Biochemist: How does the starting design, a 67-residue minibinder, sit on its target, the surface-adhesin protein E-like domain-containing protein from Cyanophyceae?

Target: MRLRRLILASITTFFTTLPAAADQWVFVARDHNDIDYYVDPEFVERRHNTVWFWQMSVFPEPDEQGLLARKTYSAMICPLRAWRPVAIARFNVQGELITRTQLSNDEPLQFFTSGSVGEAIWKLVCQTEDFS

Starting binder: GLTKAEQEEKLAILKSGYEGAKDADEDVQRRLRAYFRFLSRRYPAFKREVLAPRLTPEEKEFFRFDQ

The predicted pose of the binder on its target:
Amino acid sequence: MRLRRLILASITTFFTTLPAAADQWVFVARDHNDIDYYVDPEFVERRHNTVWFWQMSVFPEPDEQGLLARKTYSAMICPLRAWRPVAIARFNVQGELITRTQLSNDEPLQFFTSGSVGEAIWKLVCQTEDFS
Amino acid sequence: GLTKAEQEEKLAILKSGYEGAKDADEDVQRRLRAYFRFLSRRYPAFKREVLAPRLTPEEKEFFRFDQ
């Protein structure tokens, strides 16, 4: 059994424990800045039309702070086609954690547009149910 | 009924949704209002006991709470 894992240590201020990162990432899309977006399909949780999942952004080159990859634990509100970040972890070229941020439930929902990376992720993680 | 944790989650969704939708286009606002109406019809005790005291007047106006 091969275990390939970018371990994201979770910090939660409430009752949640973040699930472990996936063995394999599914490529979803590349945006106009050549950022590659991935989703972890093995750790998708679903409750009351909301899906919690890990996504990863991989930059074409490290930024000034050495950021090469960002993992985001996200909540997708499927009938709204909107999402918010729950936790964000950023990694350098060596795979070392640079920062970790836990976000509150107060983060404004981000409503993505047609043709966006957000829509591509939504199509992957959501069952197409409005108000089930 | 909704559990207490589910009530808090749905309340947070409505508040976060309002902040994201209030200056958005009409299609986005309509989707959020439809979700509020769905929750209100499906969970009338939730609307009465949780949303009524905890939504702000501004949020209630957006959601057309009394319609």

Structural biologist: All structures and outcomes here are computed, not measured. On binder helix 1, Glu6 hydrogen-bonds to target His48, while Glu9 and Ile13 rest against target strand residues Trp52 and Ile77. Binder Ser16, Glu19 and Ala21 follow the target loop from Asn105 to Phe111. Helix 2 meets target Leu80, Arg81, Phe111 and Phe131.

Biochemist: What comes of mutating the binder's Ile13 to Leu, Ser16 to Lys and Ala34 to Val?

Structural biologist: The modelled interface deteriorates sharply, and the binder has no reliable placement. Ser16 originally hydrogen-bonds to the target backbone at Asn105 and Glu107. A long lysine may not fit there, but packing against target Ile77 and Phe131 could also suffer from the other mutations.

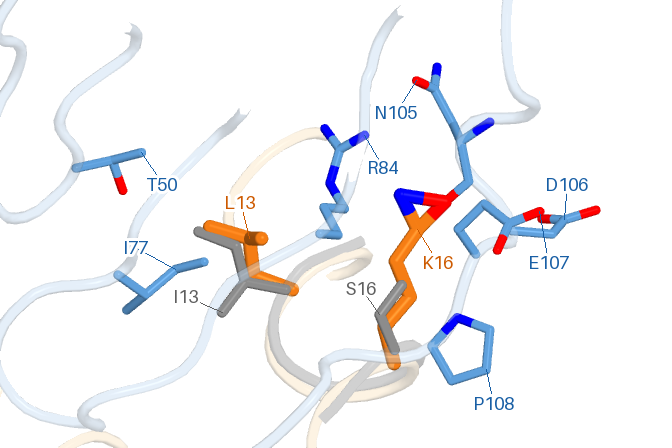
Ser16 to Lys and Ile13 to Leu, old side chains gray and new orange, with target residues including Ile77 and Asn105 in blue. Here and below, any dashes link polar atoms that lie close in one sampled model; some don't hold up in repeat predictions, and the text doesn't count them.

Biochemist: And Ser16 to His with Ala21 to Ile?

Structural biologist: The modelled interface deteriorates. Both helix 1 positions hold small residues against the target loop, at Leu109 and Phe111 respectively. Crowding is plausible, though the new contacts are uncertain.

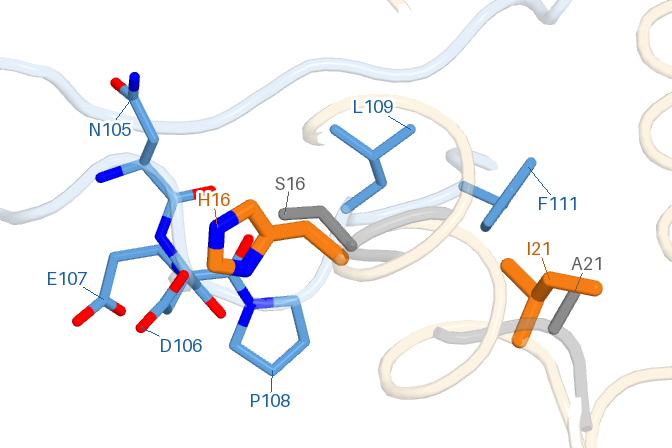
Ser16 to His and Ala21 to Ile, overlaid on the earlier pose beside target Leu109 and Phe111.

Biochemist: What about Glu9 to Leu, Arg31 to Tyr and Tyr35 to Val?

Structural biologist: There is a large deterioration, with no trustworthy modelled arrangement. On helix 2, Arg31 normally hydrogen-bonds to the backbone of target Leu80, and Tyr35 lies against target Leu80 and Phe131. A rigid ring and a short valine may fail to reproduce those interactions.

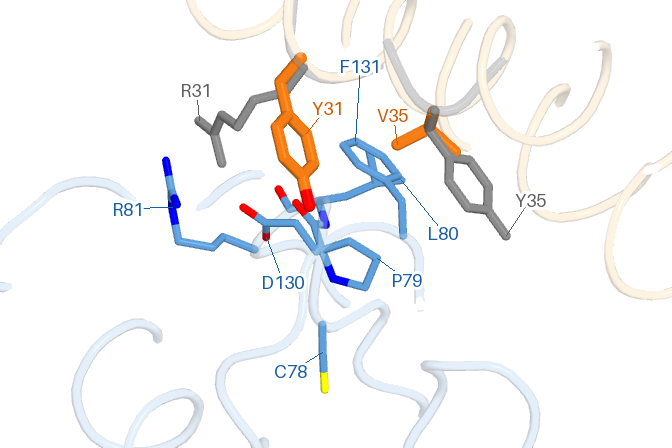
Arg31 to Tyr and Tyr35 to Val, overlaid on the earlier pose near target Leu80, Arg81 and Phe131.

Biochemist: How do Glu6 to Asp and Glu19 to Ala fare?

Structural biologist: The modelled interface improves greatly, making this the current lead. Asp6 keeps the hydrogen bond to target His48, and Ala19 still touches target Pro108, while binder Ser16 loses its bonds to target Asn105 and Glu107. Those contacts don't explain the gain. Shorter side chains may cost less to immobilize, but neither mutation is tested alone.

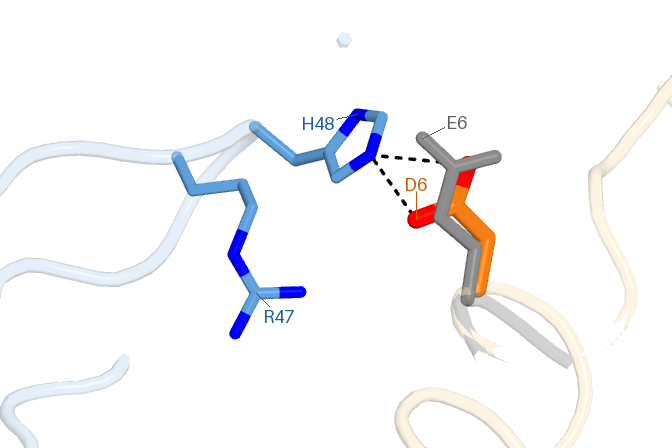
Glu6 to Asp beside target Arg47 and His48.

Biochemist: From that lead, what about Gly20 to Asn, Leu32 to Glu and Phe38 to Val?

Structural biologist: The modelled interface deteriorates badly, leaving the binder's position unclear. On helix 2, Leu32 sits against target Leu80, probably a poor partner for a carboxylate. Valine may also miss target Phe131, which Phe38 reaches, and asparagine adds bulk where Gly20 skims the target loop.

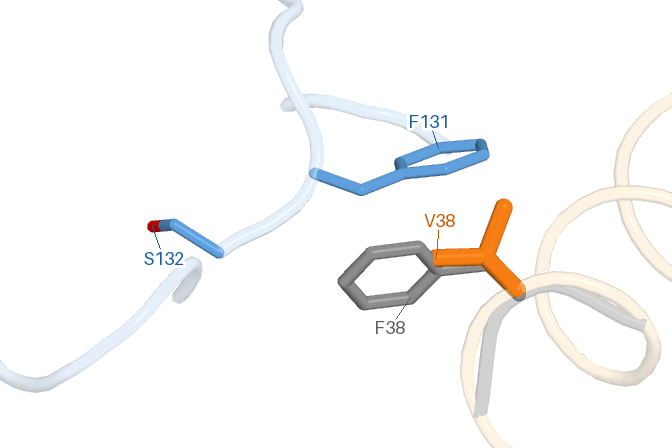
Phe38 to Val, overlaid on the earlier pose by target Phe131 and Ser132.

Biochemist: And Gly17 to Leu with Val28 to Ile?

Structural biologist: This step brings a steep deterioration and no dependable model of the complex. Gly17 on helix 1 grazes target Leu109 and Phe111, and Val28 on helix 2 meets that same phenylalanine. The surface is hydrophobic, but may lack room for larger groups.

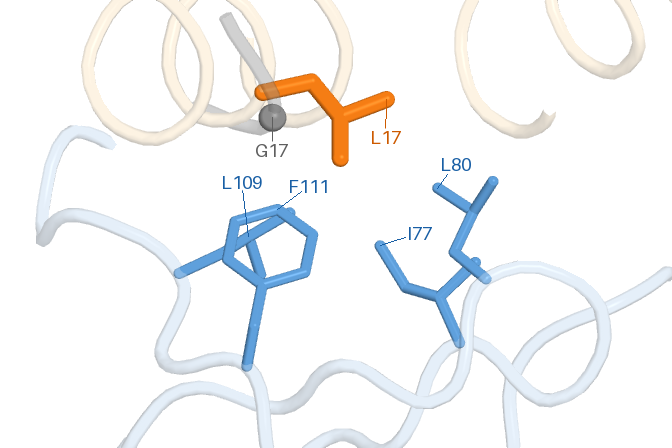
Gly17 to Leu among target Ile77, Leu80, Leu109 and Phe111.

Biochemist: What does Gly17 to Ala do alongside Phe38 to Ile?

Structural biologist: Again the modelled interface deteriorates sharply. Ala17 now presses on target Leu109, but Ile38 has no stable partner, and binder Ala34 loses target Phe131. Either the added methyl or the missing ring could be responsible.

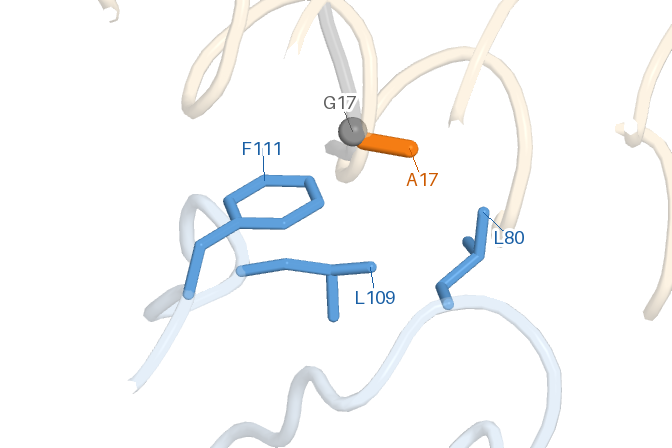
Gly17 to Ala near target Leu80, Leu109 and Phe111.

Biochemist: How about Ala34 to Met and Tyr35 to Leu?

Structural biologist: The modelled interface improves, and both helix 2 mutations enter the current lead. Leu35 retains the hydrophobic contacts with target Leu80 and Phe131, whereas Met34 gives up alanine's contact with that phenylalanine. Leucine seems to suit this nonpolar patch, but the contacts leave the gain unexplained.

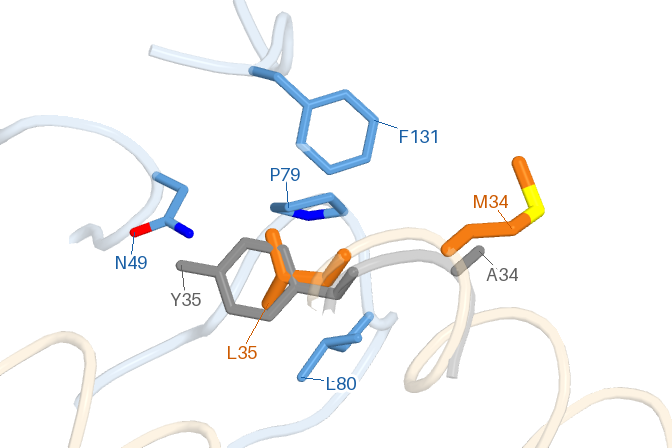
Tyr35 to Leu and Ala34 to Met with target Pro79, Leu80 and Phe131.

Biochemist: What follows from Lys10 to Tyr, Ala21 to Gln and Arg31 to Asp?

Structural biologist: A severe deterioration, with no convincing modelled placement. In the lead, Lys10 on helix 1 touches target His48, Ala21 meets target Phe111, and Arg31 bonds to the backbone of target Leu80. Aspartate cannot donate that hydrogen bond, which may matter more than its attraction to target Arg81, though the blame could be shared.

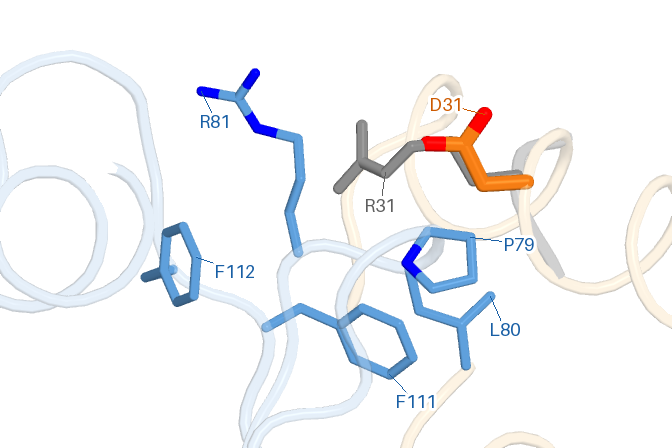
Arg31 to Asp, overlaid on the earlier pose near target Leu80 and Arg81.

Biochemist: And Asp6 to Glu, Glu9 to Thr and Ala12 to Gly, all on helix 1?

Structural biologist: The modelled interface deteriorates greatly. In the current lead, Asp6 and Glu9 form salt bridges with target Arg47 and Arg84 respectively. These disappear, as does Ala12's contact with target Asn105. The acids' reach may matter, and glycine may also loosen the helix.

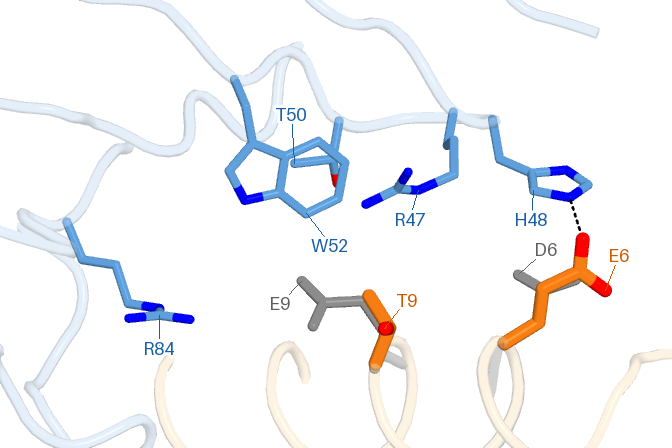
Asp6 to Glu and Glu9 to Thr with target Arg47, His48, Trp52 and Arg84.

Biochemist: What happens with Ala12 to Gln and Leu35 to Tyr?

Structural biologist: Here the modelled interface deteriorates. Gln12 adds a hydrogen bond to the backbone of target Asn105, and Tyr35 trades target Phe131 for Pro79. Elsewhere, binder Glu9 loses its salt bridge to target Arg84, so the losses may outweigh the new hydrogen bonding.

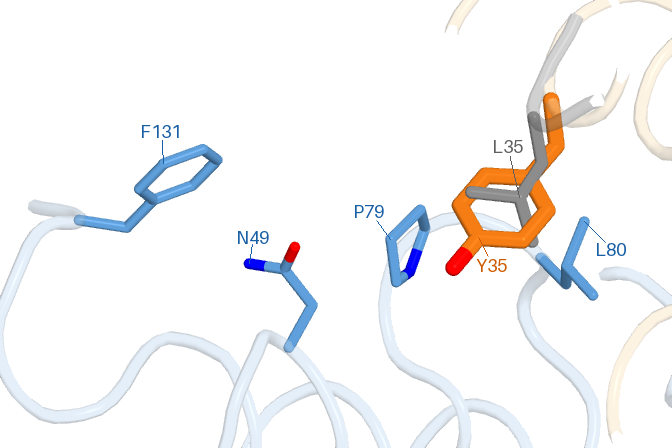
Leu35 to Tyr near target Pro79, Leu80 and Phe131.

Biochemist: And Asp6 to Gln with Ile13 to Met?

Structural biologist: The deterioration is large, and the modelled complex becomes uncertain. Glutamine lacks the charge that pairs Asp6 with target Arg47, while flexible methionine may fit target Ile77 less snugly than branched isoleucine.

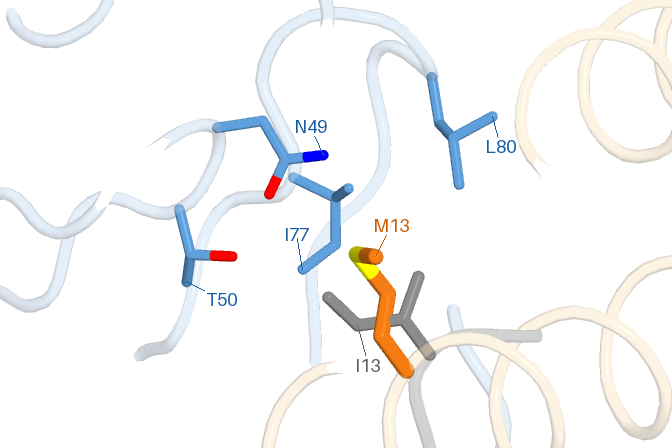
Ile13 to Met beside target Thr50, Ile77 and Leu80.

Biochemist: How do Ser16 to Gly and Gly20 to Ala turn out?

Structural biologist: The modelled interface deteriorates steeply. Gly16 keeps the main-chain hydrogen bond to target Leu109 but loses serine's packing there. Ala20 now contacts target Leu109 and Phe111, possibly as an obstacle to close approach.

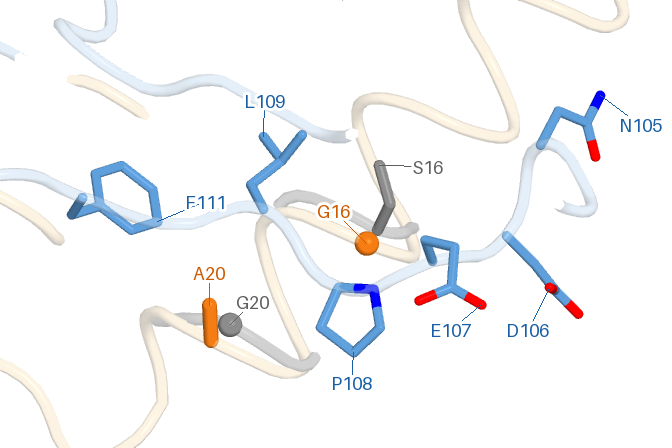
Ser16 to Gly and Gly20 to Ala along target Pro108, Leu109 and Phe111.

Biochemist: What about Ser16 to Tyr and Phe38 to Tyr?

Structural biologist: The modelled interface suffers a large deterioration. Tyr16 spreads over target Asn105 through Glu107, and Tyr38 shifts from target Phe131 to Ser132. Binder Asp6 loses its hydrogen bond to target His48, and binder Glu9 its bridge to target Arg84, suggesting that the bulk displaces helix 1.

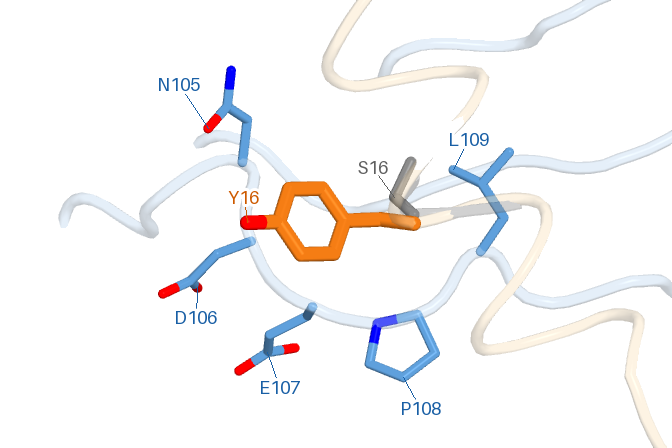
Ser16 to Tyr beside target Asn105 through Leu109.

Biochemist: And Lys10 to Leu with Gly20 to Ala?

Structural biologist: The modelled interface deteriorates heavily. Leu10 only brushes target His48, where lysine rests firmly, and Ala20 again meets target Leu109 and Phe111. Each replacement of Gly20 accompanies a large loss, hinting that this spot needs glycine, though it never changes alone.

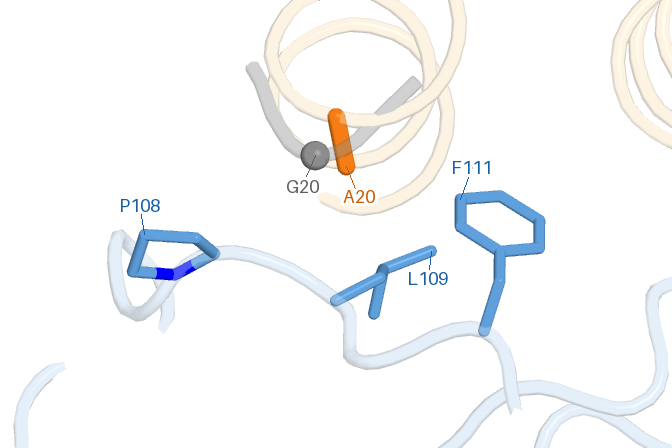
Gly20 to Ala near target Pro108, Leu109 and Phe111.

Biochemist: What comes of Lys10 to Phe, Ala12 to Gln and Leu35 to Tyr?

Structural biologist: The modelled interface improves, and all three are kept. Phe10 takes over lysine's contact with target His48, Gln12 lies against target Asn105, and Tyr35 meets target Asn49, Pro79 and Leu80. The latter two mutations set this same lead back without Phe10, so it makes the difference here. Its flat ring may pack better against histidine than a flexible lysine does.

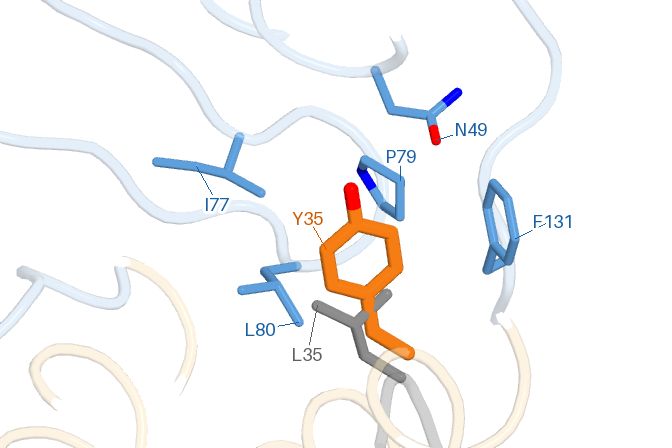
Leu35 to Tyr with target Asn49, Pro79 and Leu80.

Biochemist: Which design is best overall?

Structural biologist: That one, whose modelled interface is confidently placed and greatly improved over the start. It carries Glu6 to Asp, Lys10 to Phe, Ala12 to Gln, Glu19 to Ala and Ala34 to Met, with Tyr35 restored.

Final binder: GLTKADQEEFLQILKSGYAGAKDADEDVQRRLRMYFRFLSRRYPAFKREVLAPRLTPEEKEFFRFDQ

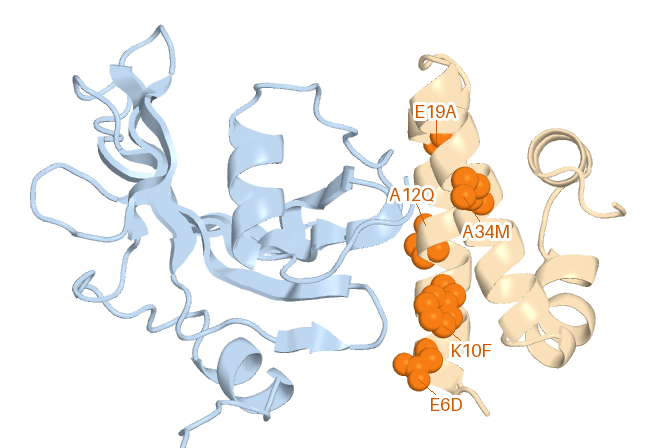
The final complex, target pale blue and binder pale orange, with side chains that differ from the start as orange spheres.

Biochemist: So what does this target want from a binder?

Structural biologist: The predictions favor a short acid at binder position 6 and phenylalanine at 10, facing target Arg47 and His48. They favor keeping Glu9 against target Trp52, hydrophobic Ile13, Val28 and Leu32 against target Ile77, Phe111 and Leu80 respectively, and Arg31 as a donor to the target backbone. Binder position 35 accepts leucine or tyrosine, depending on the other mutations.

Along the target loop, they favor small binder residues: Ser16, Gly17, Ala19, Gly20 and Ala21. They argue against adding bulk there, putting acids at 31 or 32, or replacing binder Phe38, although it makes no steady contact in the final model. Most of these preferences are inferred from combined mutations, and extra contacts alone do not ensure better predicted binding.